Designing a nanobody against a thrips dynein light chain

The starting design is a 112-residue nanobody modelled against a largely helical surface of a dynein light chain from Thripinae. Every structure and binding outcome here is a computer prediction, and none is an experimental measurement.

The target's sequence: MATELDDDKRFSNDEVMAIINECIDNTIGERSYSNENASSWSKTIAAECIKNLNKLEKPYKYTMTCSIMQKNGAGVHSASSCYWDNCNDAVCSVHWENETAHCIVNVFGFAL

The starting nanobody: EVQLVESGGGLVQAGGSLRLSCVASGITSKLGLLAWYRQPPGNERDWVATIYLKLTNYADSVKGRFTVSRDNAKNTLYLQMNSLEPEDTATYYCWDIMRDIWGQGTLVTVSS

Residues are numbered sequentially along each chain, without an antibody numbering scheme. The binder's Leu33, in CDR1, rests on target Ala18 and Ile19. In CDR2, Thr50 hydrogen-bonds to target Glu15, Leu55 meets target Asp14, and Tyr52 lies against target Ala18 and Glu22, with a hydrogen bond to the latter.

In CDR3, Trp95 and Asp100 both lean on target Lys55, and Ile97 makes a backbone hydrogen bond to it. Binder Met98 reaches target Ile19, Glu22 and Asn52. In the framework, Trp47 touches target Asp8, and Asp60 sits against the similarly charged target Asp7. Each candidate is made from the incumbent, the best design so far, and compared with it.

1. What does Y52H do in CDR2? The candidate is predicted to bind far worse. Tyrosine covers target Ala18 and hydrogen-bonds to Glu22, whereas the histidine version has no reliable placement on the target. The smaller ring may offer too little contact for the interface as it stands, and the starting design remains the incumbent.

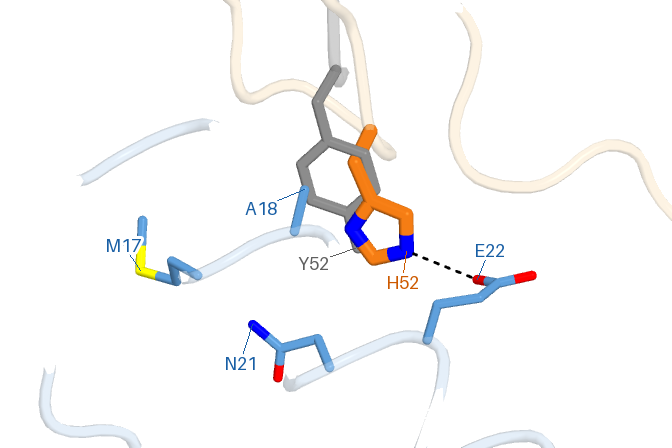
Y52H beside target Met17, Ala18, Asn21 and Glu22, with the old side chain in gray, the new one in orange and the target's residues in blue. Each close-up shows one of several predicted models, with close polar atoms joined by dashes; the text counts only contacts that most of the models share.

2. How does L33M fare in CDR1? This substitution is predicted to be very harmful. Leucine sits on the nonpolar patch formed by target Ala18 and Ile19, and with methionine the binding arrangement becomes uncertain. Both side chains are hydrophobic, so leucine's compact, branched shape may be what suits the patch.

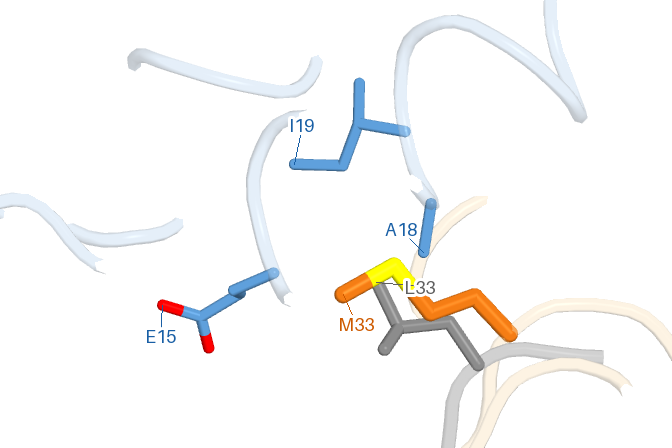
L33M with target Glu15, Ala18 and Ile19.

3. What about L55I, which moves a branch point in a CDR2 side chain? Predicted binding is much worse. Leucine lies against target Asp14, but the isoleucine candidate yields no trustworthy contacts to compare. Branching next to the backbone could disturb the loop, though the contacts do not explain so large a loss.

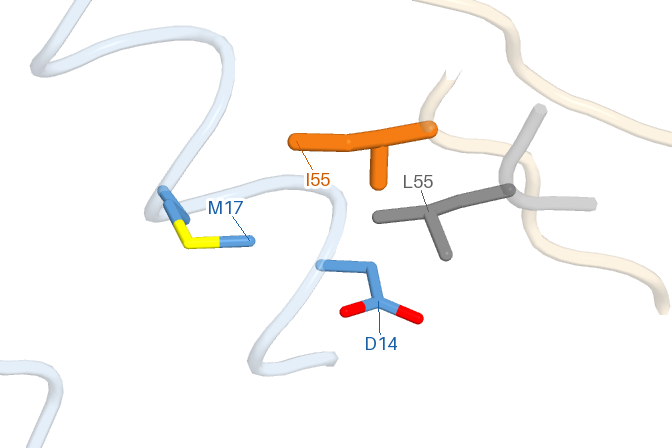
L55I with target Asp14 and Met17.

4. What happens when N57W puts a large ring in CDR2? The design is predicted to bind far better and becomes the incumbent. Asparagine only grazes target Ser12, while tryptophan lies against target Asp14 and Glu15. Binder Thr50 loses its contact and hydrogen bond with that glutamate. The broad indole ring, which can cover the carbon portions of acidic side chains, seems to more than repay the loss.

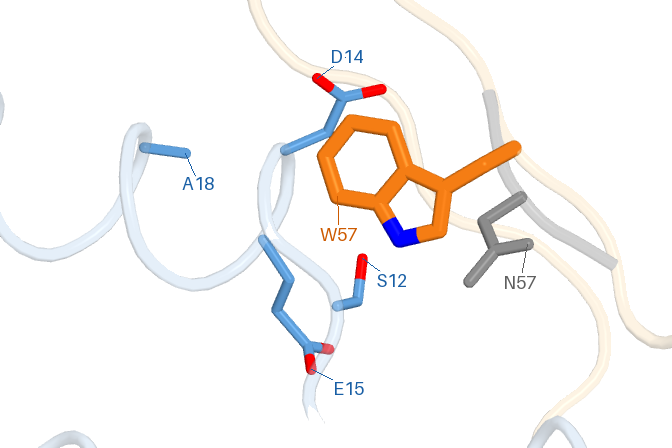
N57W with target Ser12, Asp14, Glu15 and Ala18.

5. How does L33M do with Trp57 in the binder? It is again predicted to be very harmful. Leucine's contacts with target Ala18 and Ile19 give way to a complex that cannot be modelled with confidence. The gain in CDR2 apparently does not make up for a longer, more flexible chain here.

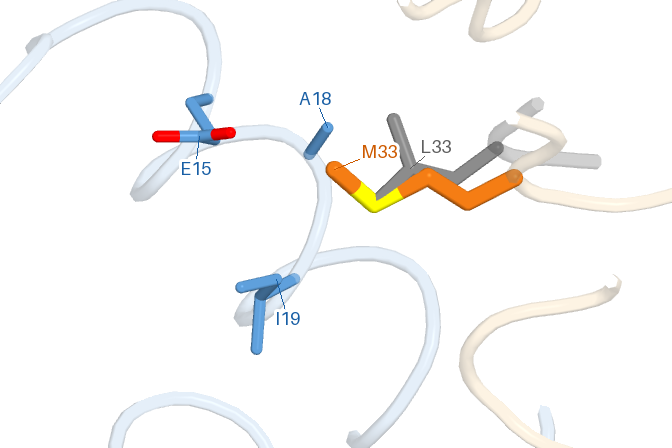
L33M near target Glu15, Ala18 and Ile19.

6. What comes of W95E, an acid in place of a CDR3 ring? This candidate is predicted to bind much worse. In the incumbent, tryptophan presses against target Lys55 and Leu56, and with glutamate no dependable arrangement emerges. An acid could in principle pair with the lysine, but the result suggests that a broad nonpolar surface matters more at this spot.

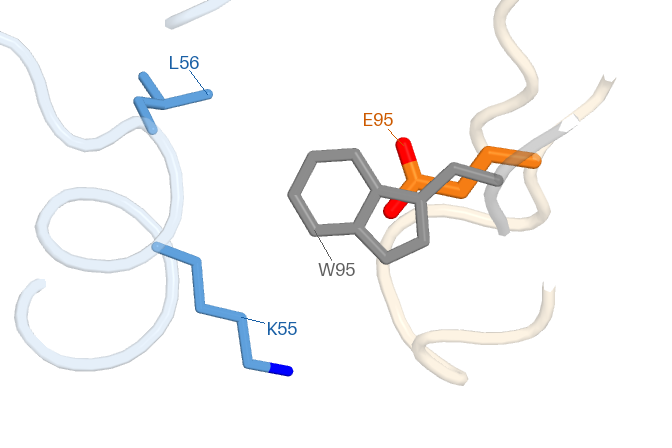
W95E with target Lys55 and Leu56.

7. What does Y52H do now that the binder carries Trp57? It is predicted to be harmless, with no clear gain, so the incumbent keeps tyrosine. That tyrosine now spans target Met17, Ala18, Asn21 and Glu22. Histidine holds on to Ala18 and Glu22, including the hydrogen bond, and gives up the others. Since the same substitution is so costly in the starting design, the added support from Trp57 probably makes a smaller ring tolerable.

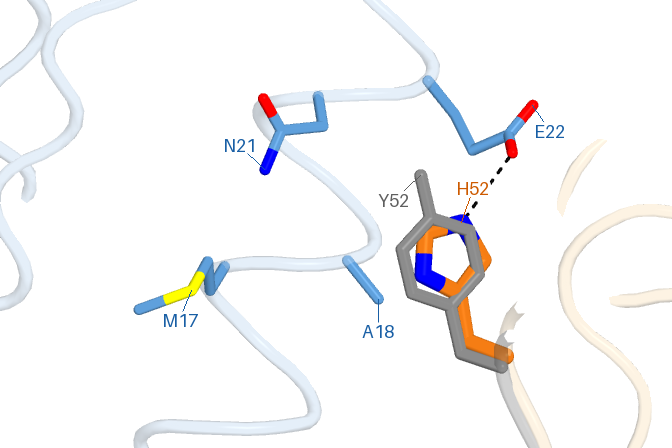
Y52H with target Met17, Ala18, Asn21 and Glu22.

8. What is the effect of D100E, which lengthens a CDR3 acid by one carbon? The prediction is for far worse binding. Aspartate rests against target Lys55, while the glutamate candidate cannot be placed reliably. The charge is unchanged, which points to side-chain length or local geometry as the likely difficulty.

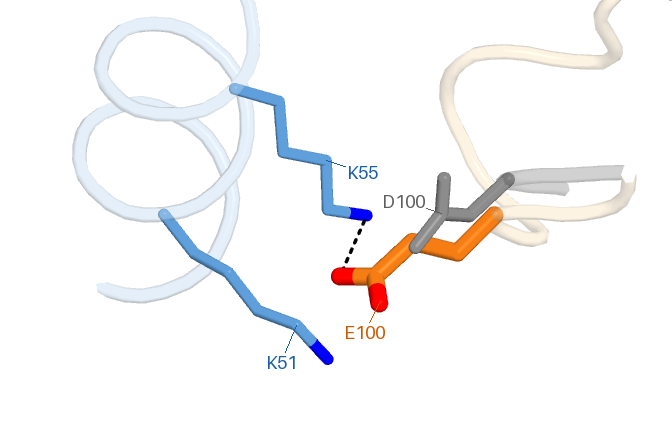
D100E with target Lys51 and Lys55.

9. How does the binder respond to Y52D? The substitution is predicted to be severely harmful. Tyrosine's contacts along the target helix from Met17 to Glu22 have no credible counterpart in the new model. Aspartate removes the ring and would bring a negative charge near target Glu22, and either change could contribute.

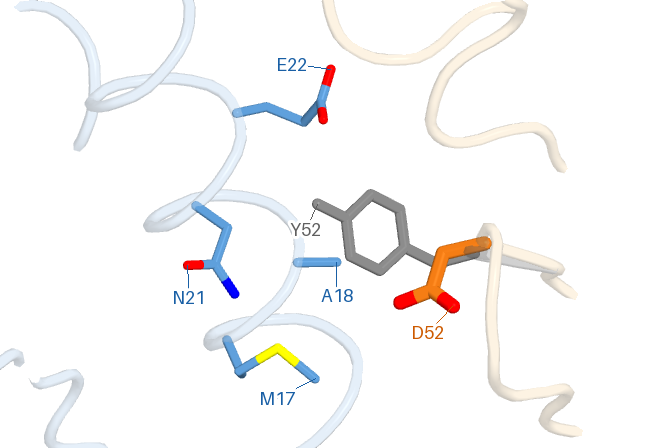
Y52D laid onto the earlier design's pose, with target Met17, Ala18, Asn21 and Glu22.

10. What if L33F brings an aromatic ring to CDR1? The nanobody is predicted to bind far worse. With phenylalanine replacing the leucine on target Ala18 and Ile19, its position on the target is unresolved. Taken with the methionine results, this suggests that the patch needs a particular shape as well as a nonpolar partner.

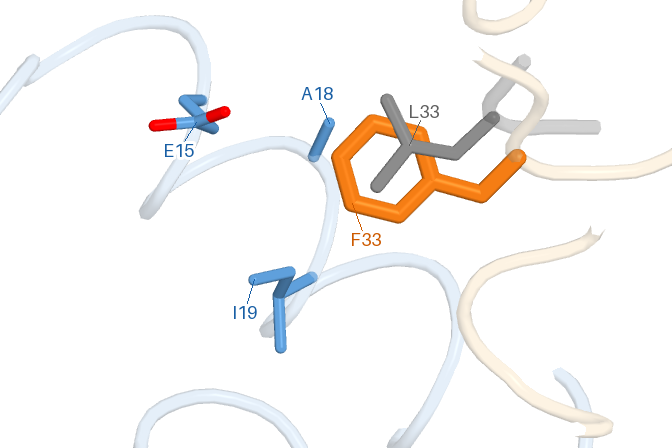
L33F with target Glu15, Ala18 and Ile19.

11. What does G32A do at the neighbouring CDR1 position? It is predicted to be helpful, and the incumbent now carries G32A+N57W. Glycine and alanine both only brush target Glu22, so the contacts do not account for the gain. One possibility is that alanine, which allows the backbone less freedom, steadies the loop next to binder Leu33.

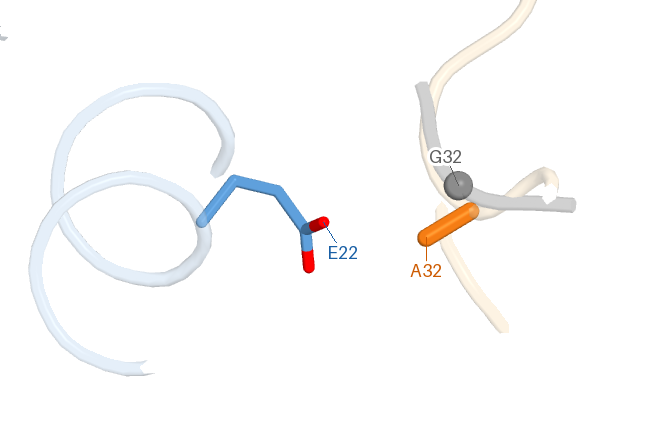
G32A with target Glu22.

12. How does D100Q, a neutral amide in CDR3, compare? This candidate is predicted to bind much worse. Aspartate's contact with target Lys55 is replaced by a model too uncertain to interpret. Glutamine drops the charge, but it also shares glutamate's extra length, so the two results together suggest that a short side chain matters here.

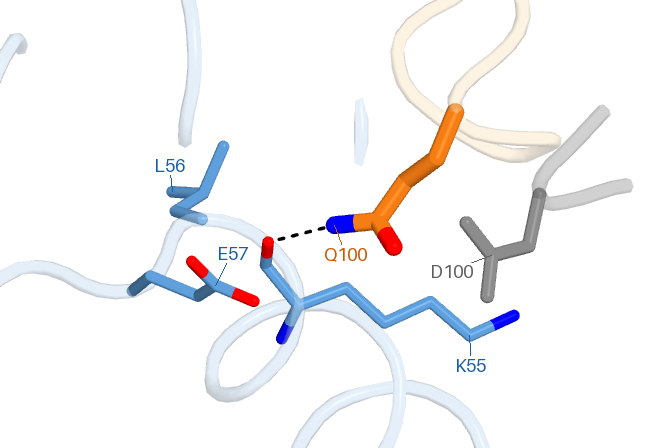
D100Q with target Lys55, Leu56 and Glu57.

13. What does L33M do beside the binder's new Ala32? Once more it is predicted to be very harmful. Exchanging the leucine that meets target Ala18 and Ile19 leaves no convincing complex. The preference for leucine thus appears to survive changes both in CDR2 and right beside it.

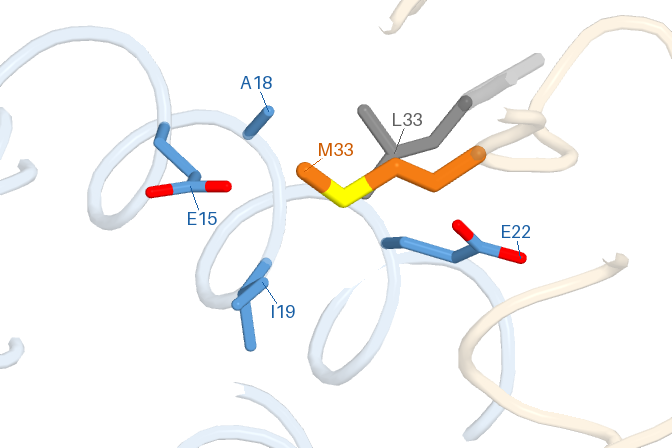
L33M with target Glu15, Ala18, Ile19 and Glu22.

14. What follows from Y52T, which offers a hydroxyl on a small side chain? Binding is predicted to be far worse. Tyrosine lies along the target helix and hydrogen-bonds to Glu22, whereas the threonine candidate finds no well-defined position. Threonine is probably too short to cover the same surface or put its hydroxyl in the same place.

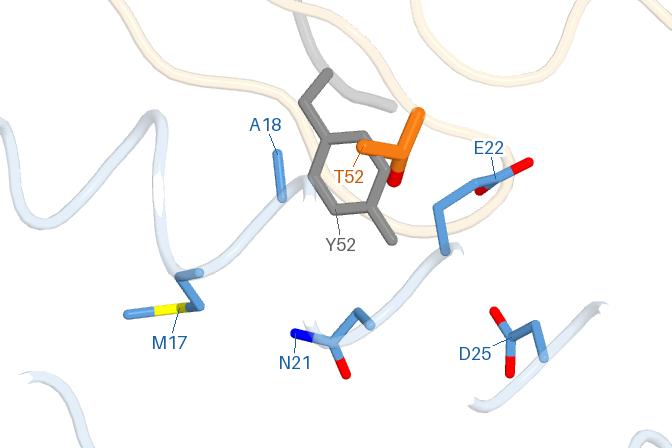
Y52T with target Met17, Ala18, Asn21, Glu22 and Asp25.

15. How does A32L, a bulkier side chain in CDR1, turn out? It is predicted to be harmful, though less so than the other losing substitutions, and alanine stays. Leucine makes real contact with target Glu22, which alanine only skims, but binder Met98 loses its contact with target Ile19. The extra bulk may shift the interface, trading a useful hydrophobic contact for a poorer one against an acid.

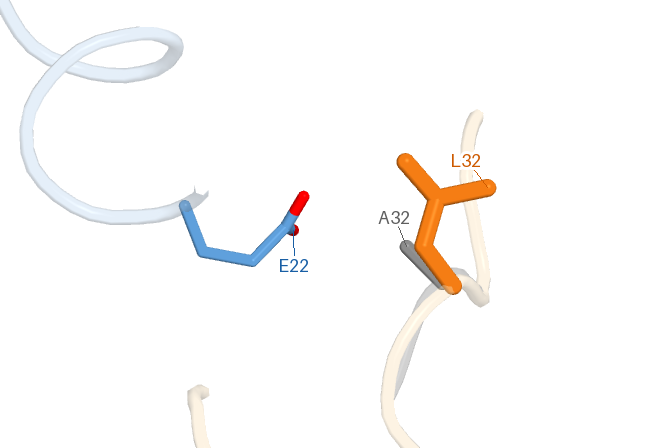
A32L with target Glu22.

16. What does the larger ring of Y52W bring? The substitution is predicted to be harmless but about level with the incumbent, so tyrosine is retained. Tryptophan meets the same target residues, Met17, Ala18, Asn21 and Glu22, and keeps the hydrogen bond to Glu22. Binder Ala32 also settles against that glutamate, without evident benefit. The side chains tolerated at position 52 all combine an aromatic ring with a hydrogen-bond donor, which is plausibly what the site needs.

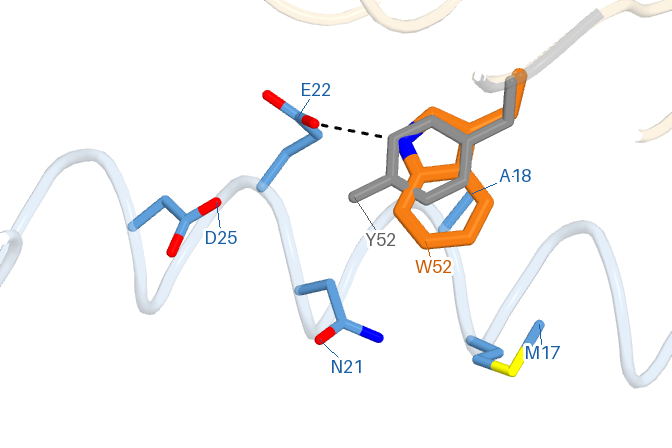
Y52W with target Met17, Ala18, Asn21, Glu22 and Asp25.

The best design overall is G32A+N57W. It is predicted to bind far better than the starting nanobody, and its interface is modelled with moderate confidence.

Its sequence: EVQLVESGGGLVQAGGSLRLSCVASGITSKLALLAWYRQPPGNERDWVATIYLKLTWYADSVKGRFTVSRDNAKNTLYLQMNSLEPEDTATYYCWDIMRDIWGQGTLVTVSS

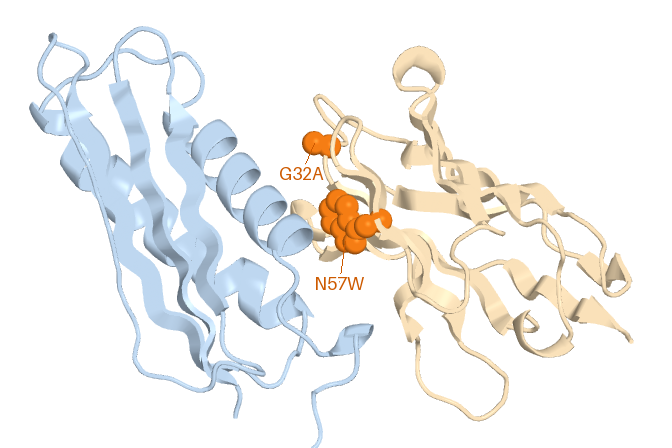
The whole final complex, with the target in pale blue, the binder in pale orange and the side chains of G32A+N57W as orange spheres.

Against this target, the predictions favor a binder that covers the helix from Asp14 to Glu22 with aromatic and well-fitted nonpolar side chains. Tryptophan at binder position 57, over target Asp14 and Glu15, gives the largest predicted gain. Position 52 favors a ring that can hydrogen-bond to target Glu22, with tyrosine, tryptophan and histidine about equal when Trp57 is present. Position 33 favors leucine on target Ala18 and Ile19, and position 32 does better with alanine than with glycine or leucine.

Around target Lys55, the predictions favor the binder's broad Trp95 and short, acidic Asp100. Binder Ile97 and Met98 add backbone hydrogen bonds to that lysine in the final model, although no candidate tests them. Also untested are framework Asp46 and Asp60, which lie near the like charges of target Asp8 and Asp7, respectively.

The choices to avoid in the binder, according to the predictions, are methionine or phenylalanine at 33, aspartate or threonine at 52, glutamate at 95, and glutamate or glutamine at 100. In the starting design, histidine at 52 and isoleucine at 55 are also costly. Several of these substitutions look conservative, so this surface appears to depend on side-chain shape and length as well as chemical class.